Student: The target is the flagellar protein FliJ from the Bacteroidota/Chlorobiota group: MAKSFKFRLEPVLKLRAHKVEESKRELRNAANKRRRKEEEIEEKETYLTGILKSQTGLTKASNLQAGHFHKTYIRDEIKKLGKEKLKLIDIETEKRDILNVVMKDEKILIKLKEKQLKAYEYEAEREDVIRLDEIARNLSGTVDVLKV

The starting design is a 63-residue minibinder: SRAAKIARLRDLARELRSLARQLKDTLEDDGENDPEDNAKEAEYIRLHMAMVIAEMRQTAASL

This is the structural model for those sequences.
Amino acid sequence: MAKSFKFRLEPVLKLRAHKVEESKRELRNAANKRRRKEEEIEEKETYLTGILKSQTGLTKASNLQAGHFHKTYIRDEIKKLGKEKLKLIDIETEKRDILNVVMKDEKILIKLKEKQLKAYEYEAEREDVIRLDEIARNLSGTVDVLKV
Amino acid sequence: SRAAKIARLRDLARELRSLARQLKDTLEDDGENDPEDNAKEAEYIRLHMAMVIAEMRQTAASL
């Protein structure tokens, strides 16, 4: 009985499933870009921390000025990367919201299909009971005629 | 055959009545589900009913 069931909206469900998979890929891509930017920032921060710790007792006055410019440059780079990261976070949030919407829509159709399948199975089982009951009555009537 | 088409029309009418009951249940669902989700489900049920009605019309025209 279940294998003869046909969901009339199956083409729509397939289109929604494809849209969900597309949205998942877009979210993964946005998350990967954000993660790579975080790694880039972390590398720059680690490098800066290392430079700050190595400045003990070995530095001439001219080296202090050069070291200051280099640290300022690295700090400015970290600020620029931080702004880029905020933009990537916004994009990732947008993709997540889209995925949630399309997944919800797909779930509505999946639940509707399940309701239709259960209704189909109930009607098929009821028809079988009616058919068997008719057969039993016909067999009873045939036997009674023969006994005479 | 004509008898098979009449039987099909009966099956389609039963399907349509089942869909109408489901639509009523969805629209009268007070507060148990998100109203936006219920509206979307009702839209899909109406689409499903339109497909059943279209098949009924075609089957009847072929008698």
């Amino acid at each position: 009985m279940a294998k003869s069931f046909k969901f009339r909206l199956e083409p729509v469900l397939k289109l929604r499933a494809h849209k969900v998979e597309e949205s998942k890929r877009e979210l993964r891509n946005a998350a990967n870009k954000r993660r790579r930017k975080e790694e880039e920032i972390e590398e720059k921060e680690t490098y800066l921390t290392g430079i700050l710790k190595s400045q003990t007792g070995l530095t001439k006055a001219s080296n202090l000025q050069a070291g200051h410019f280099h640290k300022t440059y690295i700090r400015d780079e970290i600020k620029k990367l931080g702004k880029e990261k905020l933009k990537l976070i916004d994009i990732e949030t947008e993709k997540r919201d889209i995925l949630n919407v399309v997944m919800k829509d797909e779930k509505i159709l999946i639940k509707l299909k399940e309701k239709q399948l259960k209704a189909y199975e109930y009607e098929a089982e009821r028809e079988d009971v009616i058919r068997l009951d008719e057969i039993a009555r016909n067999l009873s009537g045939t036997v009674d005629v023969l006994k005479v | 055959s004509r008898a098979a088409k009449i039987a099909r029309l009966r099956d389609l009418a039963r399907e349509l009545r089942s869909l109408a009951r489901q639509l009523k249940d969805t629209l009268e669902d007070d507060g148990e589900n998100d109203p936006e989700d219920n509206a979307k489900e009702a839209e899909y049920i109406r689409l499903h009913m339109a497909m059943v009605i279209a098949e009924m019309r075609q089957t009847a025209a072929s008698l």

Where do they meet?

Tutor: Mainly along the binder's second helix. The target's site comprises F7, R8 and L9 in a loop, the helical residues V12 and R16, and a helical stretch from K104 to Q116. All structures and outcomes here are computed rather than measured.

Student: Is E15W, in the binder's first helix, a favourable mutation?

Tutor: No, it is predicted to be strongly unfavourable. E15 forms a salt bridge with target R8, which bulky, uncharged tryptophan cannot replace. No reliable pose emerges, so the starting design remains the running best.

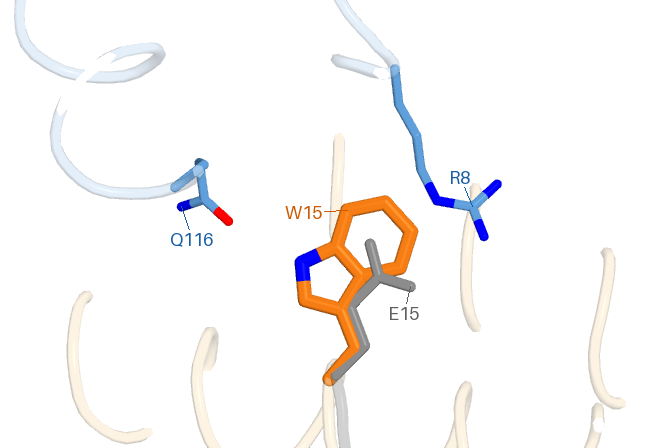
E15W overlaid on the earlier pose near target R8 and Q116, with the old side chain gray, the new one orange and target residues blue. These views use one predicted model apiece and draw its polar contacts as dashes; the text goes by what most predictions agree on, which may be fewer bonds.

Student: Would D34K hurt binding?

Tutor: No, it is expected to have no real effect. This loop residue trades a salt bridge with target K104 for a like charge beside it. Perhaps the loop is flexible enough to absorb the repulsion. D34 stays.

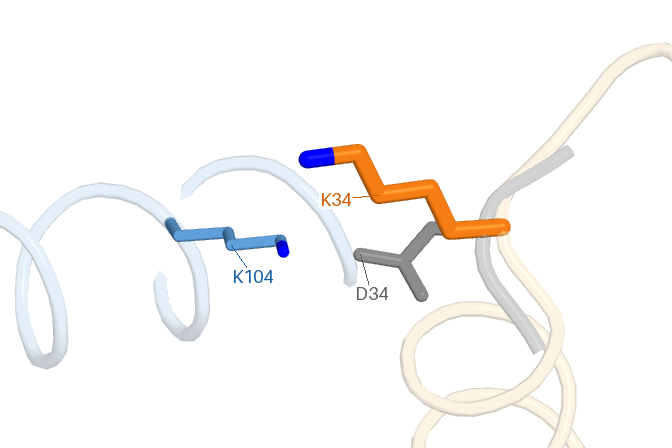
D34K beside target K104.

Student: Does S18T gain or lose affinity?

Tutor: Neither; predicted affinity is about unchanged. Serine and threonine both merely graze target A119 from the first helix, so the extra methyl seems to add little. S18 stays.

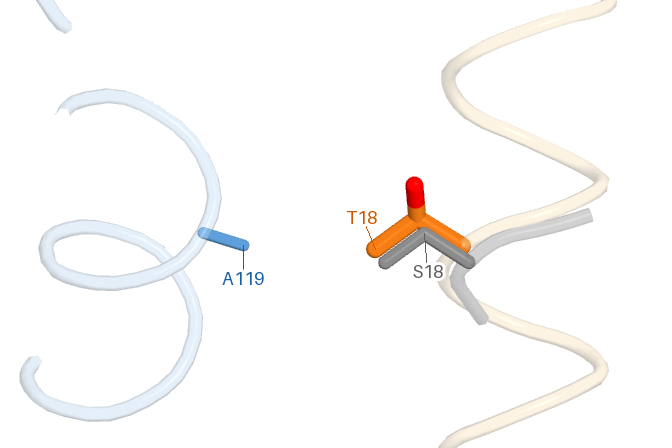
S18T beside target A119.

Student: E55I: keep or toss?

Tutor: Toss; modelled binding worsens. E55, in the second helix, also forms a salt bridge with target R8. Isoleucine offers no charge, and the variant has no dependable pose.

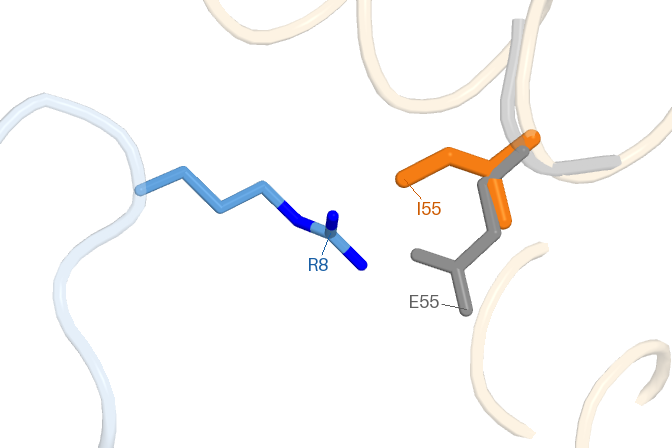
E55I overlaid on the earlier pose near target R8.

Student: Is binding gained or reduced with E15Q?

Tutor: Reduced, in the prediction. Glutamine keeps glutamate's size but cannot form its salt bridge with target R8, and the pose becomes uncertain. Together with the tryptophan result, this suggests the charge itself matters.

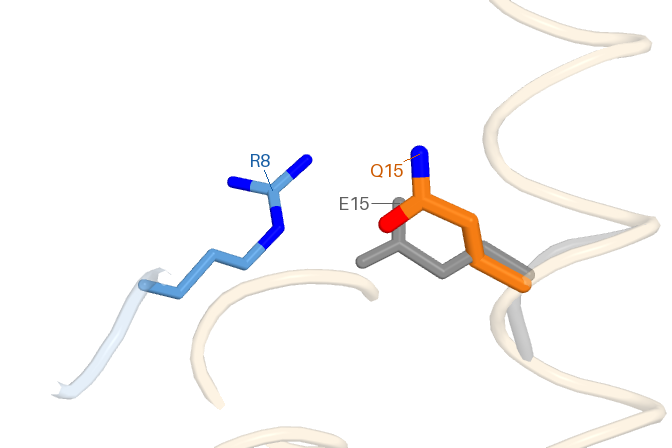
E15Q overlaid on the earlier pose near target R8.

Student: Is K40R a favourable change?

Tutor: Yes, it is predicted to be favourable. K40, in the second helix, rests against target I108. Arginine preserves that contact and adds a salt bridge with target D105, plausibly through its longer reach and broad guanidinium group. Although binder R14 loses its salt bridge with target E127, this design becomes the running best.

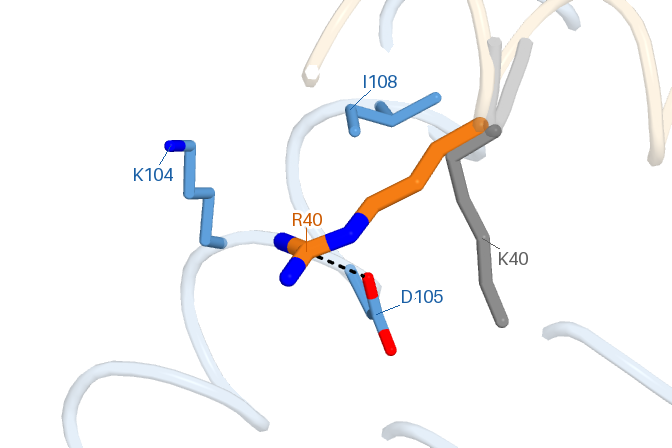
K40R with target K104, D105 and I108.

Student: Would M51R hurt binding?

Tutor: Yes, it is predicted to hurt badly. M51, in the second helix, lies against target R8. Arginine would put one positive charge against another, which may explain why no trustworthy pose appears.

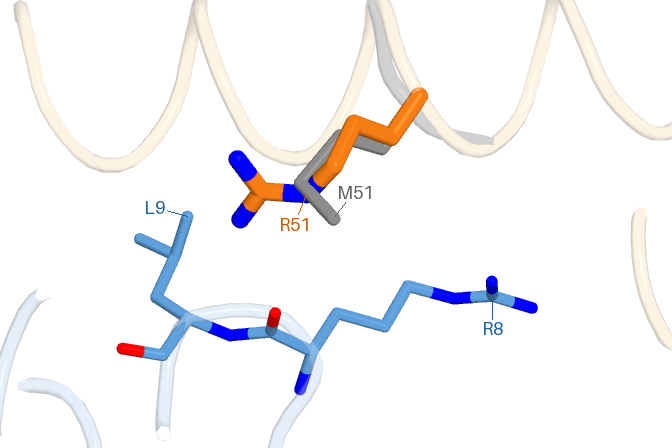
M51R overlaid on the earlier pose near target R8 and L9.

Student: Does the design with both N33G and E41M gain or lose affinity?

Tutor: It gains predicted affinity and becomes the running best. Loop position 33 has no lasting target contact before or after. In the second helix, E41 touches target I108 and forms a salt bridge with K115. Methionine gives up the bridge but lies against target I108, K111 and L112. That broader nonpolar contact could help, as could glycine's backbone freedom, but neither mutation can be credited alone.

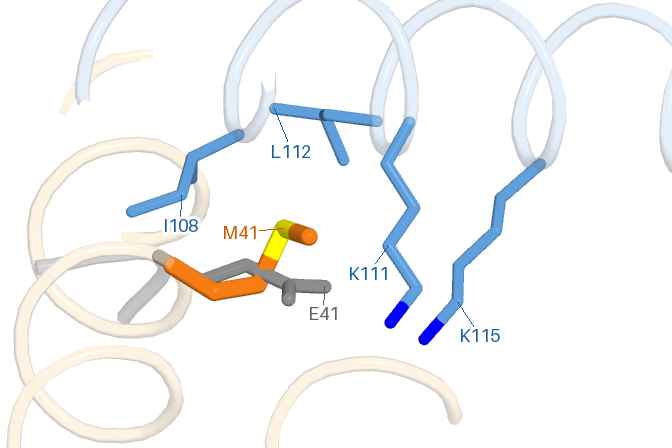
E41M with target I108, K111, L112 and K115.

Student: Y44L: keep or toss?

Tutor: Toss; computed binding is far worse. Y44, in the second helix, contacts target L9, I108 and L109 and hydrogen-bonds to R16. Leucine retains only I108 and L109, apparently too short to span both parts of the site, and it has no hydroxyl. A new salt bridge between binder E36 and target K104 does not compensate.

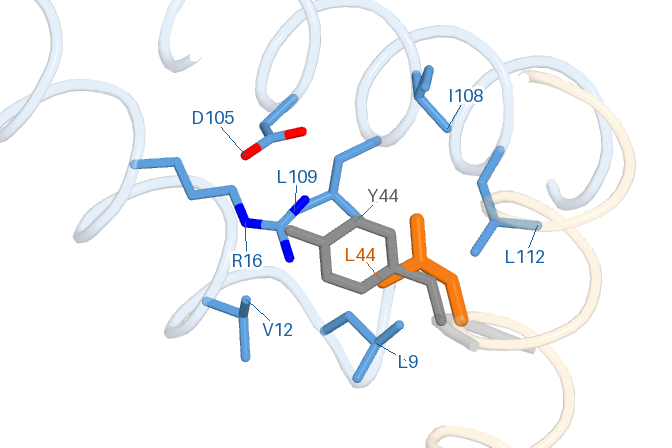
Y44L among target L9, V12, R16, D105, I108, L109 and L112.

Student: Is binding gained or reduced with H48Q?

Tutor: Gained, by a large predicted margin. H48, in the second helix, sits against target R8 and L9. Glutamine lets go of R8, keeps L9 and hydrogen-bonds to target Q116. Its flexible amide probably suits that polar partner better than the ring does. This is now the running best.

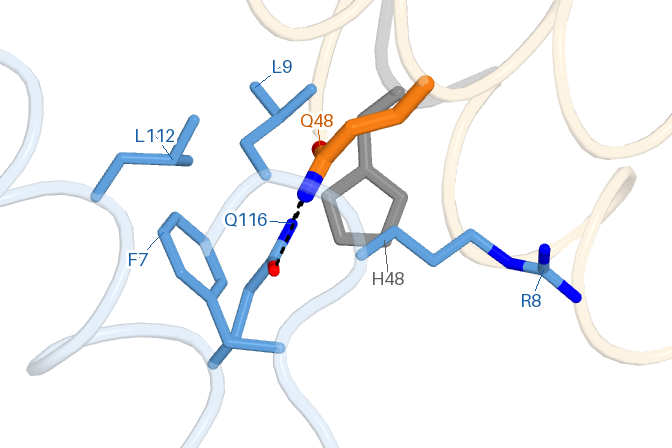
H48Q with target F7, R8, L9, L112 and Q116.

Student: Is E36Y together with E55Q favourable?

Tutor: No, the pair is predicted to be very unfavourable. Both remove second-helix salt bridges, from E36 to target K104 and from E55 to target R8, and no convincing pose remains. The E55I result makes position 55 a suspect, but the two effects cannot be separated.

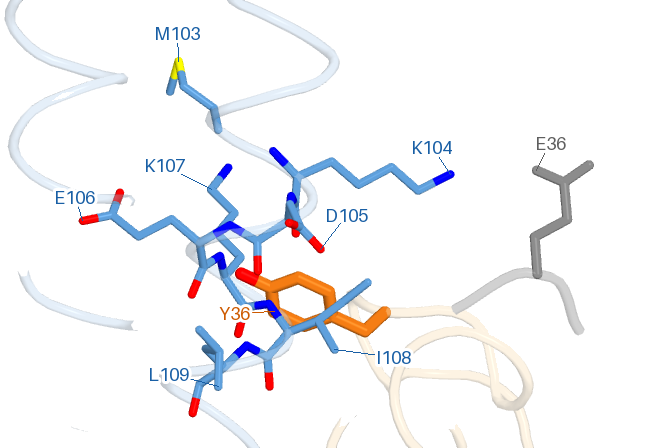
E36Y overlaid on the earlier pose near target K104 and its neighbours.

Student: Would E55R hurt binding?

Tutor: Yes, it is expected to hurt greatly. The salt bridge with target R8 is lost, and the binder takes a different pose in which R55 pairs with target D105. Repulsion from target R8 may be what displaces it.

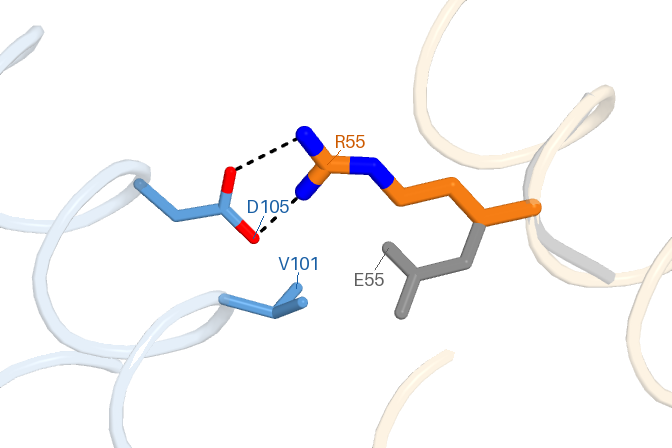
E55R near target V101 and D105, with the earlier binder overlaid on the variant's pose.

Student: Does M41E gain or lose affinity?

Tutor: Neither; modelled affinity stays about level. Glutamate drops the contacts with target I108 and K111, keeps L112 and restores the salt bridge with K115. Binder R8 also comes near the like-charged target K3. Packing and charge pairing seem to trade evenly here, so methionine need not explain the earlier gain. The running best keeps M41.

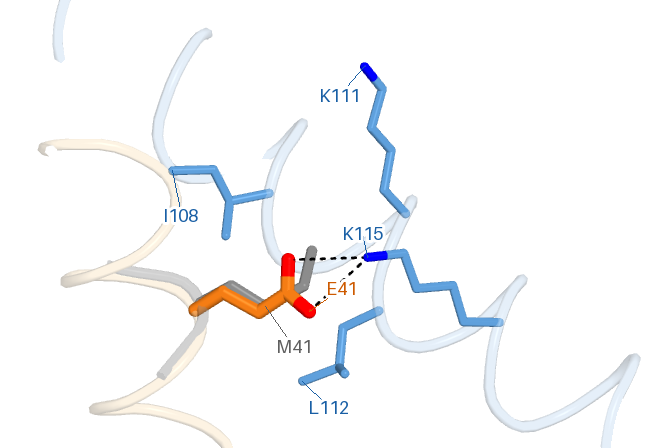
M41E with target I108, K111, L112 and K115.

Student: V52Y: keep or toss?

Tutor: Toss; predicted binding falls sharply. V52, in the second helix, nestles against target R8. The variant has no reliable pose, possibly because the much larger ring crowds that arginine.

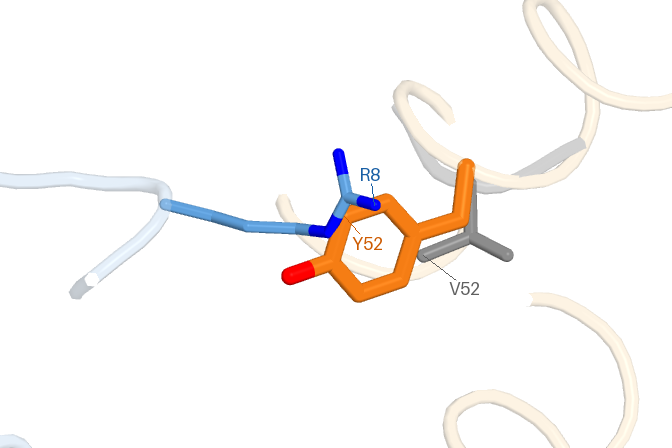
V52Y overlaid on the earlier pose near target R8.

Student: Is binding gained or reduced with M51L?

Tutor: Neither; it is essentially unchanged in the prediction. Methionine presses against target R8, while leucine only brushes R8 and L9. Given the arginine result, avoiding positive charge here may matter more than close packing. M51 stays.

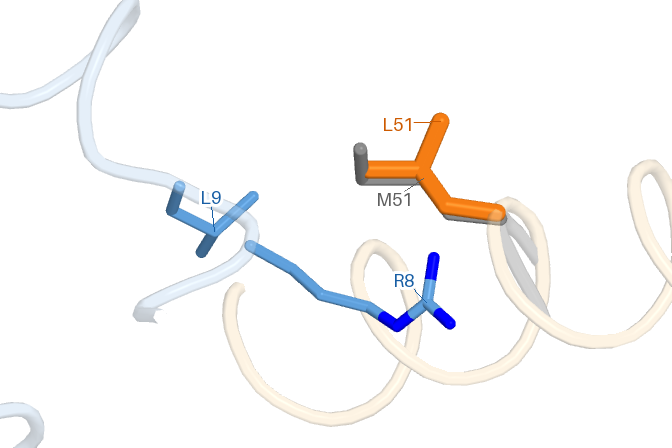
M51L with target R8 and L9.

Student: Is Q22F a favourable change?

Tutor: It is predicted to be neutral. Q22, in the first helix, hydrogen-bonds to target Q116, whereas phenylalanine lies across target K115, Q116 and A119. The added packing seems to offset the lost bond, and Q22 stays.

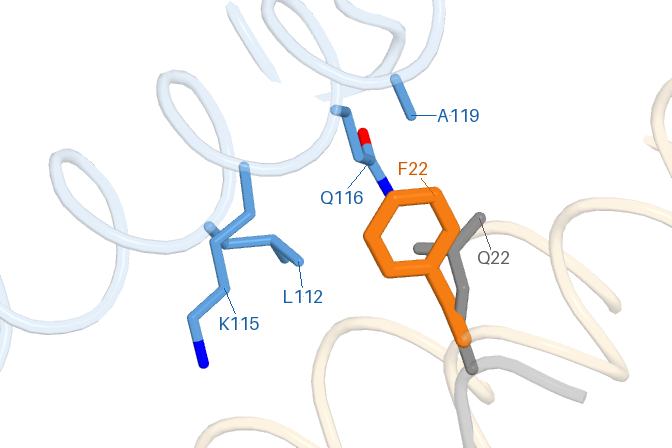
Q22F with target L112, K115, Q116 and A119.

Student: Would R40E together with E55R hurt binding?

Tutor: Yes, severely, according to the prediction. R40 pairs with target D105 and touches I108, despite lying near the positive R16, while E55 pairs with target R8. Reversing both charges would turn both salt bridges into repulsions, and no credible pose results. E55R is already very damaging alone, so the share due to R40E is unknown.

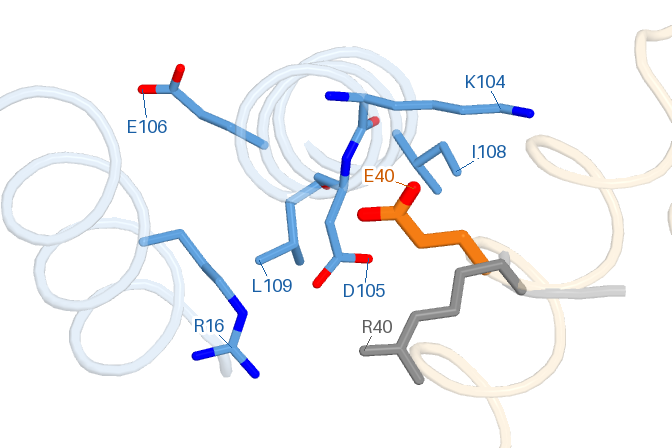
R40E overlaid on the earlier pose near target R16, K104, D105 and I108.

Student: Which design is best overall?

Tutor: The one carrying N33G, K40R, E41M and H48Q. It is predicted to bind far better than the start, with a confidently modelled interface: SRAAKIARLRDLARELRSLARQLKDTLEDDGEGDPEDNARMAEYIRLQMAMVIAEMRQTAASL

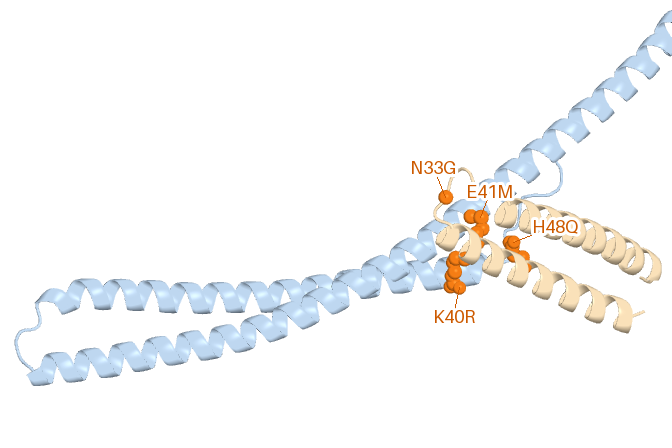
The final complex, with the target pale blue, the binder pale orange and side chains that differ from the start as orange spheres.

Student: What does this target want from a binder?

Tutor: The predictions favour acidic residues at binder positions 15 and 55, both paired with target R8, with a compact residue at 52 and methionine or leucine at 51. They favour tyrosine at 44, spanning target L9, I108 and L109 while hydrogen-bonding to R16. Arginine at 40 reaches target D105, and glutamine at 48 links target L9 and Q116.

Binder I45 and L47 add nonpolar contacts with target L112 and L9, and E36 and D37 pair with target K104, though none of these is varied alone. Positions 18, 22, 34 and 41 tolerate the alternatives tried. The changes to avoid are shrinking Y44 and, around target R8, removing an acid, adding a positive charge or introducing a bulky ring.